# Fitting a minibinder to an archaeal VapC toxin

How can a small protein bury a surface's greasy side chains without stranding the charged ones between them? The site on this Asgard group VapC family toxin, from a type II toxin-antitoxin system, posed that problem: its helices mixed aromatic and aliphatic residues with acids and bases.

Target: MKLLLDTCVFNEKTLLSHLKELDSTKIQLYINSIIFLELGYIYFVRQKWNIFTTMLKELRIKNEDITKSIAERAVRASIAFKDSEEGASYYFRDCLIGATAELQKMILITRNVEDFTWLPKDSCLTPDQILKNLK

Starting binder, 70 residues: EVDEWFDVFDDADDVEKNMRKIFKVIHKVLQRNNGDPGNVNKIIKIIMEKMKDRDEFDEKDVKALLKKAS

Co-folded model of the target and the binder:
Amino acid sequence: MKLLLDTCVFNEKTLLSHLKELDSTKIQLYINSIIFLELGYIYFVRQKWNIFTTMLKELRIKNEDITKSIAERAVRASIAFKDSEEGASYYFRDCLIGATAELQKMILITRNVEDFTWLPKDSCLTPDQILKNLK
Amino acid sequence: EVDEWFDVFDDADDVEKNMRKIFKVIHKVLQRNNGDPGNVNKIIKIIMEKMKDRDEFDEKDVKALLKKAS
Repeated sequence: MKLLLDTCVFNEKTLLSHLKELDSTKIQLYINSIIFLELGYIYFVRQKWNIFTTMLKELRIKNEDITKSIAERAVRASIAFKDSEEGASYYFRDCLIGATAELQKMILITRNVEDFTWLPKDSCLTPDQILKNLK
Repeated sequence: EVDEWFDVFDDADDVEKNMRKIFKVIHKVLQRNNGDPGNVNKIIKIIMEKMKDRDEFDEKDVKALLKKAS
């Protein structure tokens, strides 16, 4: 089972403590390049870069690059938001993350599930929902 | 102990502001290049390296990096 961890998940102490102890042959943990940039920036500006790199290693996080297919899918997904008050560019981060989960057959873990209703059913879970599945 | 992992998420307004600028540029680059992400991944790596030398980026800095990577 492949899990894509949104940035907000890294503030979920209970979930991350369970994920750290999981059997890596059963559950594989991912971020993509956008989540890596967002997290890296957060830790860097707080002068905690070494903690960031250690955390990713201890969690056995794999980094998924943005492929051409993922980028194309994200651009198409963004069209659904062109008439929103915030506009398509505001949601483009979510489009890249959601497209990564969809095309790489990962379950996206995030608190913001309402921003990912365009994903296939059951492809997006909250931290509390995935914790119930891990027990 | 993993408590040190969680001490970074307070008061992230400047982070959100700077990240929004970066994602806006990434969106435009991907639209202009028919979804070819080659320059985007390279730009992400360059941005991460440049952050060691500066406290903040602005939109001019990001655009300059994207032009160099093109």

All structures and binding changes here were predicted by computation, not observed. Each trial mutated the best binder so far, called the reference.

## 1. V2I+I26T+E56G

Binder Val2 touched target Lys20, Ile26 grazed target Phe92, and Glu56 had no lasting partner. The variant was predicted to bind better than the starting design and became the reference. Ile2 also reached target Ser17, so its extra carbon may have helped, although three mutations shared the result.

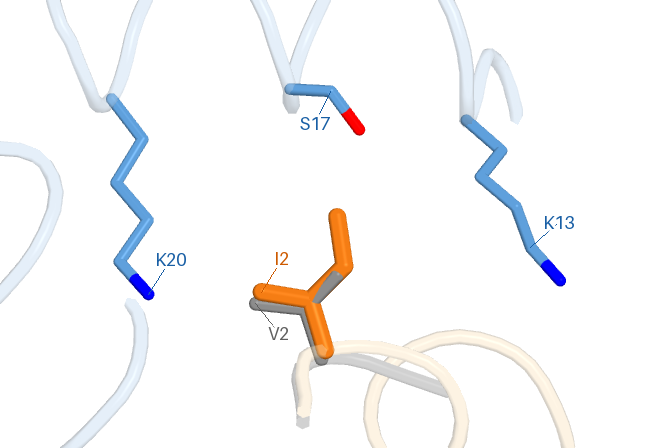
V2I beside target Lys13, Ser17 and Lys20, with the old side chain gray, the new one orange and target residues blue. These views use one predicted model apiece and draw its polar contacts as dashes; the discussion ignores those that don't recur across predictions.

## 2. I2V+F6A+V29A

Binder Ile2 met target Ser17 and Lys20, Phe6 covered target Phe10, Asn11, Lys13 and Leu16, and Val29 had no steady contact. Predicted binding was diminished, and the reference stood. Ala6 gave up target Phe10 and Leu16, while Val2 shifted to target Lys13 and Leu16. Trimming two neighboring side chains probably buried less nonpolar surface.

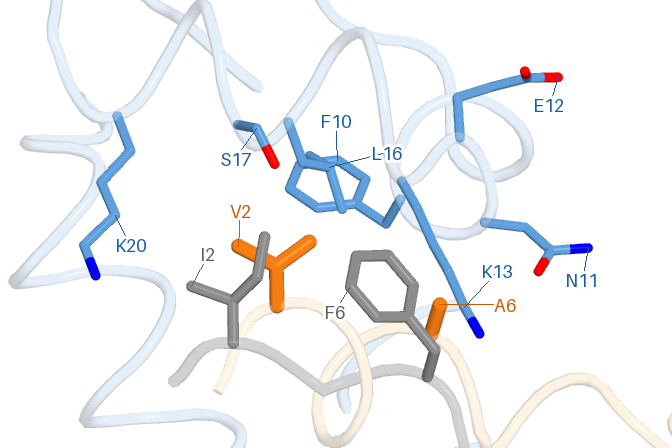
F6A and I2V near target Phe10, Lys13, Leu16 and Lys20.

## 3. F9Y+I47F

Binder Phe9 sat among target Phe10, Asn11, Leu39 and Tyr43, and Ile47 touched target Leu37. With these mutations in place, modelled binding was far weaker, and they were dropped. No reliable complex emerged. A buried hydroxyl at 9 or a crowded ring at 47 could have been responsible.

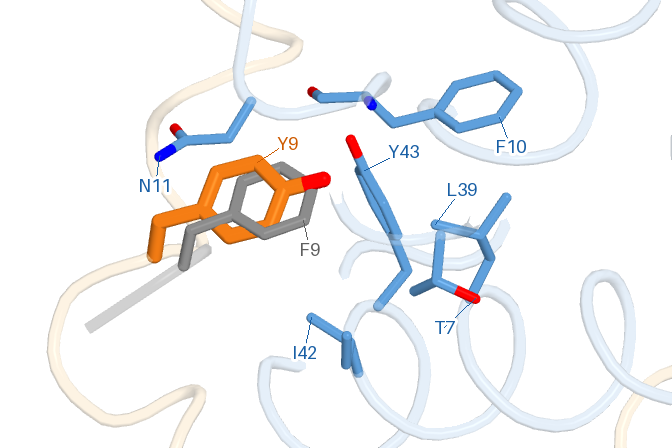
F9Y among target Phe10, Asn11, Leu39 and Tyr43.

## 4. F9V+H27A

Binder Phe9 occupied that same pocket, while His27 hydrogen-bonded to target Ser78 and Ser89 and lay against target Ala88 and Phe92. The computed effect was strongly unfavorable, so the reference stayed. The binder's placement was uncertain, plausibly because two well-connected rings had been removed together.

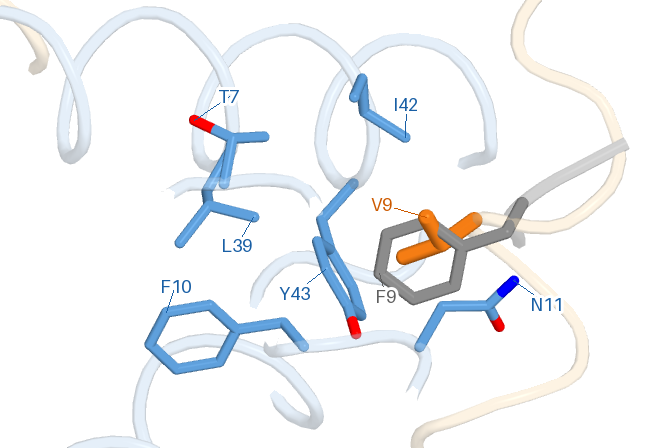
F9V near target Phe10, Leu39 and Tyr43.

## 5. E4I+D10M+I44M+M48Q

Binder Glu4 touched target Ile51, and Asp10 brushed target Arg46. Binder Ile44 met target Ser33 and Ile34, and Met48 met target Phe36 and Leu37. The set was predicted to weaken binding greatly and was discarded. Without a dependable structure the cause remained open, though a polar glutamine seemed ill suited to that greasy patch.

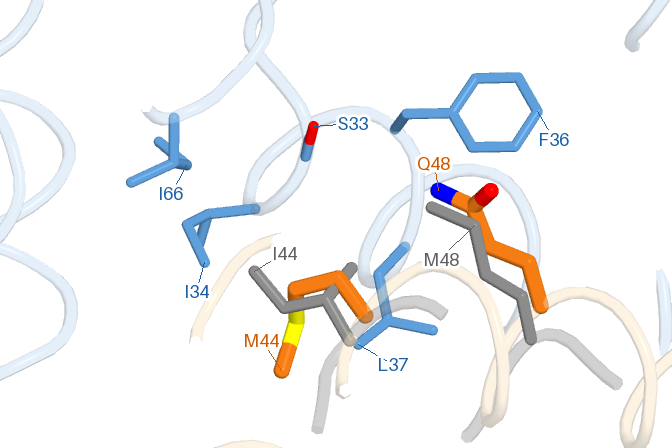
I44M and M48Q near target Ser33, Ile34, Phe36 and Leu37.

## 6. F6A+V15Y

Binder Phe6 covered target Phe10, Asn11, Lys13 and Leu16, while Val15 met target Glu38, Tyr41 and Ile42. Of the two designs, the reference was the better predicted binder and was retained. Tyr15 exchanged target Glu38 for Thr7, Ala6 lost target Phe10 and Leu16, and binder Asp7 lost its salt bridge to target Lys48. Here the new ring apparently failed to offset those losses.

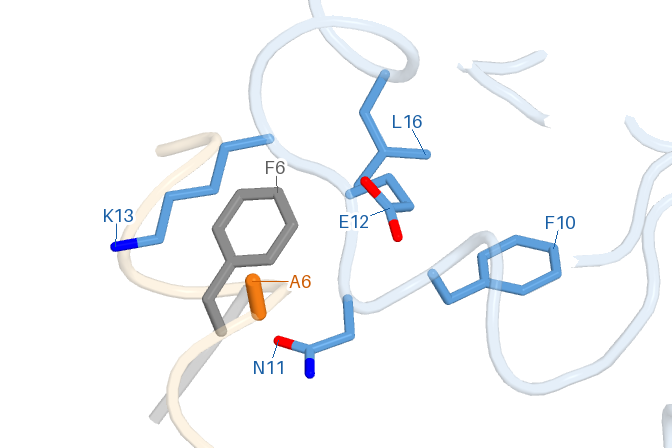
F6A beside target Phe10, Asn11, Lys13 and Leu16.

## 7. K52L+D55Q

Binder Lys52 skimmed target Phe44, and Asp55 had no stable partner. In the presence of this pair, predicted binding was enhanced, making a new reference. Leu52 settled against target Tyr41, and Gln55 hydrogen-bonded to it. Tyrosine offers both a nonpolar face and a hydroxyl, which probably suited these uncharged replacements.

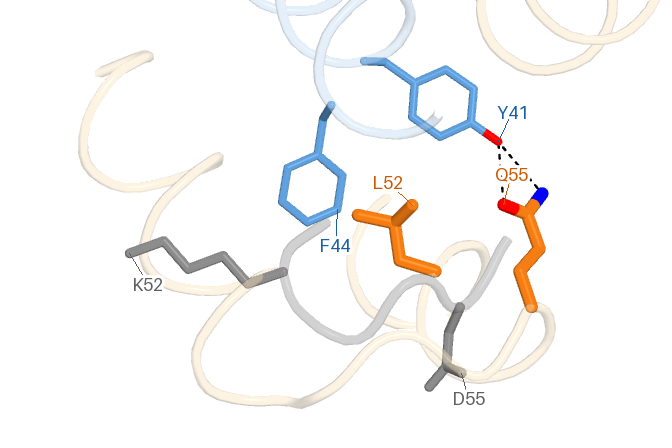
D55Q and K52L near target Tyr41 and Phe44.

## 8. R20K+F57Y+S70E

Binder Arg20 lay against target Tyr90, hydrogen-bonded to its backbone and formed a salt bridge with target Asp94. Binder Phe57 touched target Phe44 and Val45, and Ser70 grazed target Asp65. Modelled binding was much weaker, and the variant was rejected. Lys20 kept the salt bridge but lost the hydrogen bond, perhaps because lysine cannot span partners as arginine's broad head can. Tyr57 also lost target Val45, and Glu70 found no partner.

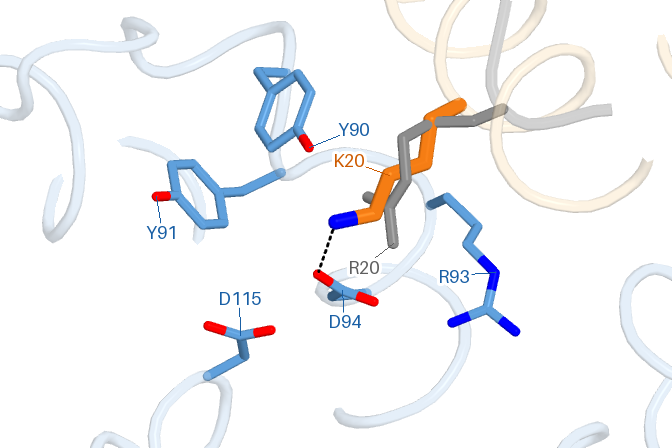
R20K beside target Tyr90, Arg93 and Asp94.

## 9. A12Y+V40I

Binder Ala12 lightly touched target Arg46, and Val40 rested on target Ala71 and Phe92. The computed effect was heavily unfavorable, leaving the reference unchanged. Tyr12 reached target Thr7, Cys8 and Ile42, but Ile40 traded its partners for target Ile66, and binder Asp10 lost a backbone hydrogen bond with target Arg46. The added bulk may have unseated the binder.

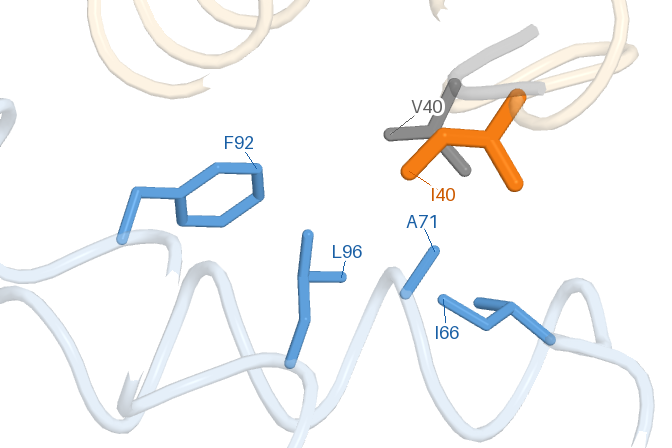
V40I among target Ile66, Ala71, Phe92 and Leu96.

## 10. N18G+G38D

Binder Asn18 and Gly38 only brushed target Tyr41 and Lys68, respectively. The pair was predicted to weaken binding and was not kept. Asp38 formed no salt bridge with target Lys68, and binder Asp36 lost its own. Adding glycine to a helix while removing it from a loop may also have disfavored the fold.

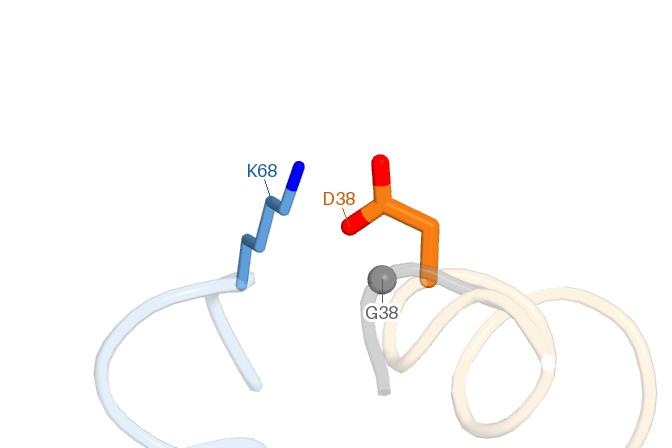
G38D near target Lys68.

## 11. W5E+F9V+R20K+L66V

Binder Trp5 contacted target Leu16, Met55, Glu58 and Leu59, with a backbone hydrogen bond involving target Tyr43. Binder Phe9 filled its pocket, Arg20 linked target Tyr90 and Asp94, and Leu66 grazed target Leu37. The reference was by far the better predicted binder and remained. No trustworthy arrangement was found. Losing two aromatic rings and putting an acid near target Glu58 were plausible causes.

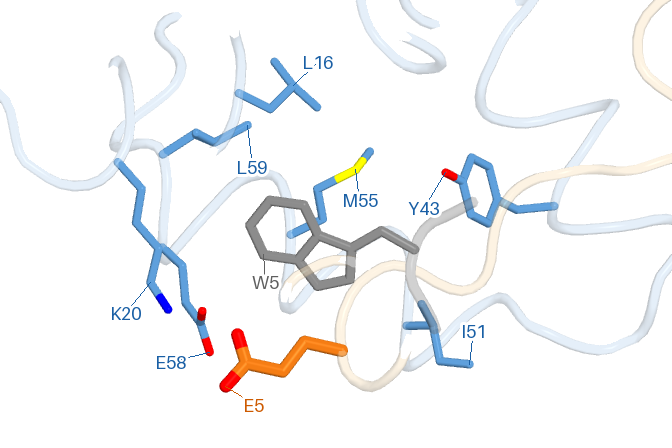
W5E, with the variant laid onto the earlier design's pose, near target Leu16, Met55, Glu58 and Leu59.

## 12. F6A+V15Y+N18A+A69V

Binder Phe6 still covered target Phe10, Asn11, Lys13 and Leu16. Binder Val15 met target Tyr41 and Ile42, Asn18 skimmed target Tyr41, and Ala69 contacted target Ser33, Phe36 and Leu37. Predicted binding was enhanced, and all four mutations were carried forward.

Tyr15 now lay against target Tyr41 and Val45, Ala6 again kept only target Asn11 and Lys13, and Val69 touched target Leu37. Since F6A+V15Y had lost in trial 6, context evidently mattered. The difference could have come from helix-favoring Ala18, from Val69, or from the Leu52 and Gln55 acquired since.

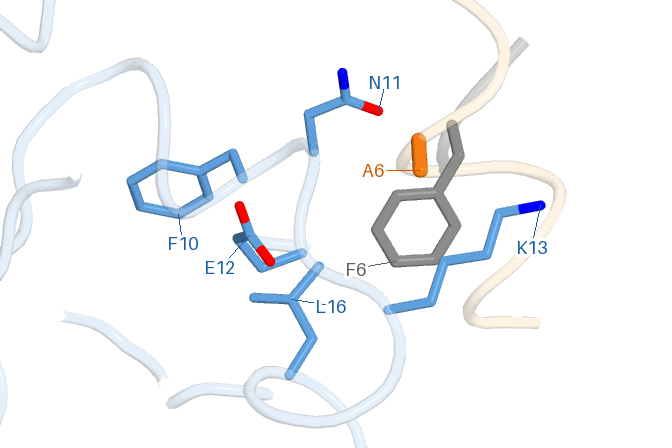
F6A near target Phe10, Asn11, Lys13 and Leu16.

## 13. I22V+N41M

Binder Ile22 had no steady contact, and Asn41 hydrogen-bonded to the backbone of target Ile66. With both mutations in place, modelled binding was stronger, and the variant became the reference. Met41 gave up that bond to lie against target Ser33 and Ile66. Nonpolar contact seemed the likelier benefit, although Val22, still without a partner, was not tested separately.

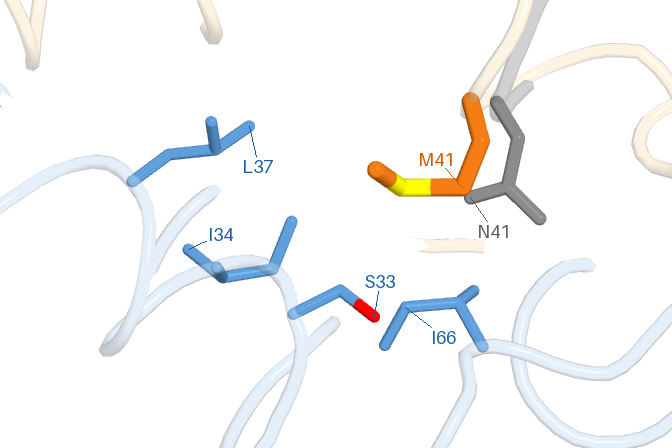
N41M beside target Ser33 and Ile66.

## 14. V8P+V40I

Binder Val8 touched target Ile42 and Tyr43, and Val40 met target Ala71, Phe92 and Leu96. The computed effect was unfavorable, and neither mutation was kept. Ile40 retained the same partners, whereas Pro8 exchanged target Ile42 for Lys48. Proline, lacking a backbone NH, may have strained the first helix, though V40I had now appeared in two losing variants.

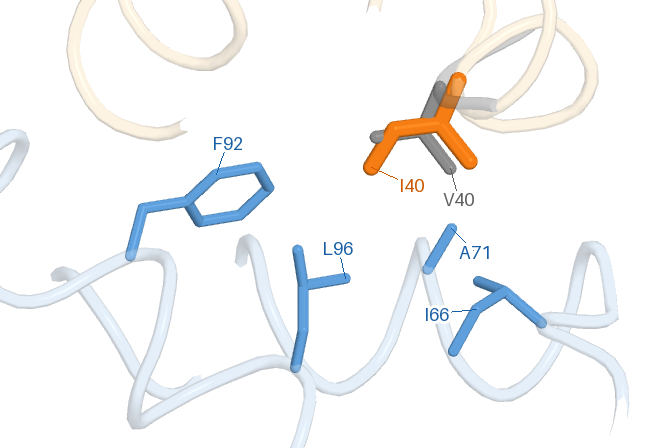
V40I beside target Ala71, Phe92 and Leu96.

## 15. E16A+S70A

Binder Glu16 grazed target Ile42, and Ser70 shared a backbone hydrogen bond with target Ser33. The pair was predicted to leave binding about the same, so the reference stayed. Ala70 kept that bond and added a main-chain bond to target Ile66, while Ala16 had no contact. Neither original side chain seemed important.

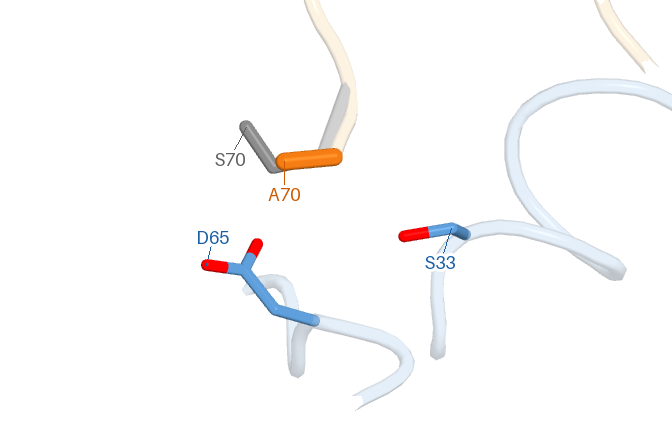
S70A near target Ser33 and Asp65.

## 16. I2V+M19F+D36N+M41E

Binder Ile2 touched target Lys13, Leu16 and Ser17, and Met19 met target Leu37, Glu38 and Tyr41. Binder Asp36 paired with target Lys68, and Met41 rested on target Ser33 and Ile66. The reference was much the better predicted binder and was retained. Phe19 kept its partners, but Val2 lost target Ser17 and Asn36 lost the salt bridge. Glu41 gained hydrogen bonds yet approached target Asp65, so unfavorable electrostatics probably contributed.

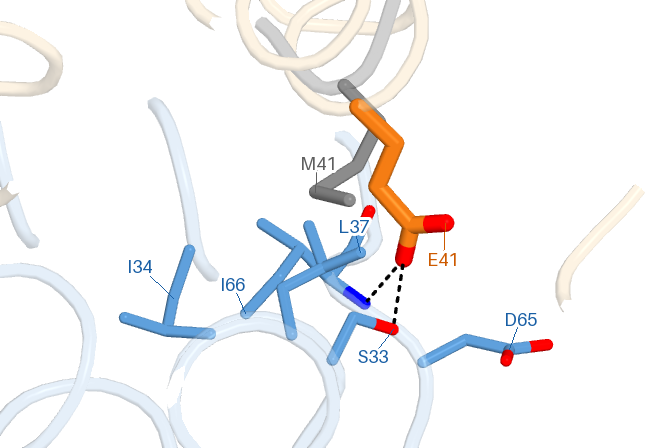
M41E near target Ser33, Asp65 and Ile66.

## 17. F9V+M19R+K21L

Binder Phe9 contacted target Phe10, Asn11, Leu39 and Ile42, Met19 met target Leu37, Glu38 and Tyr41, and Lys21 had no lasting partner. Predicted binding was sharply diminished, and the mutations were dropped. Val9 lost target Leu39 and Ile42, and Arg19 held no steady contact. Leu21 reached target Tyr41, apparently too little to repay two vacated hydrophobic sites.

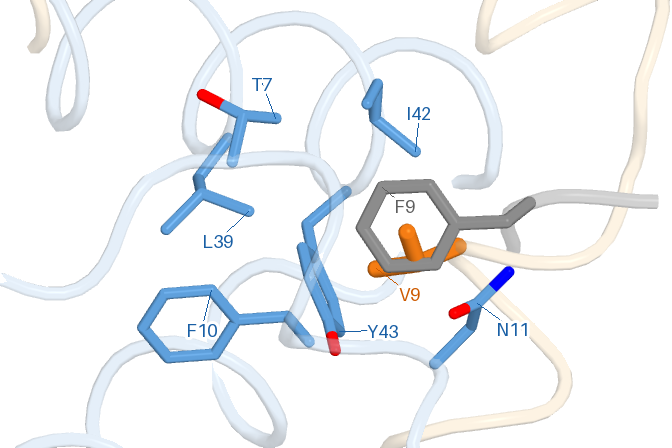
F9V near target Phe10, Leu39, Ile42 and Tyr43.

## What the target wants from a binder

The best design came from trial 13 and carried the mutations of trials 1, 7, 12 and 13. It was predicted to bind far better than the start, with a confidently modelled interface.

Final binder: EIDEWADVFDDADDYEKAMRKVFKVTHKVLQRNNGDPGNVMKIIKIIMEKMLDRQGFDEKDVKALLKKVS

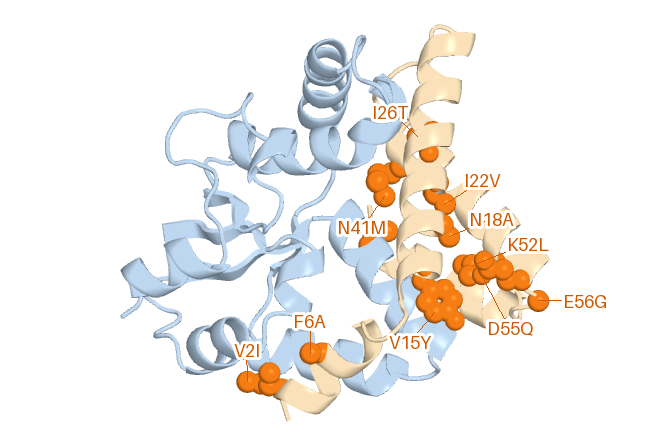
The final complex, with the target pale blue, the binder pale orange and side chains differing from the start as orange spheres.

Because mutations came in groups, preferences at single positions remained inferences. The predictions favored a hydrophobic framework of binder Trp5, Phe9, Met19 and Phe23, with a compact valine at 40. Every variant that replaced Phe9 fared far worse. They also favored isoleucine at binder position 2, methionine at 41 against target Ile66, and binder Tyr15, Leu52 and Gln55 together around target Tyr41.

Among polar contacts, the predictions favored keeping binder Arg20 with target Tyr90 and Asp94, binder His27 with target Ser78 and Ser89, and binder Asp36 with target Lys68. They disfavored variants that put charge into hydrophobic sites, an acid beside target Asp65, or glycine or proline into the binder's helices.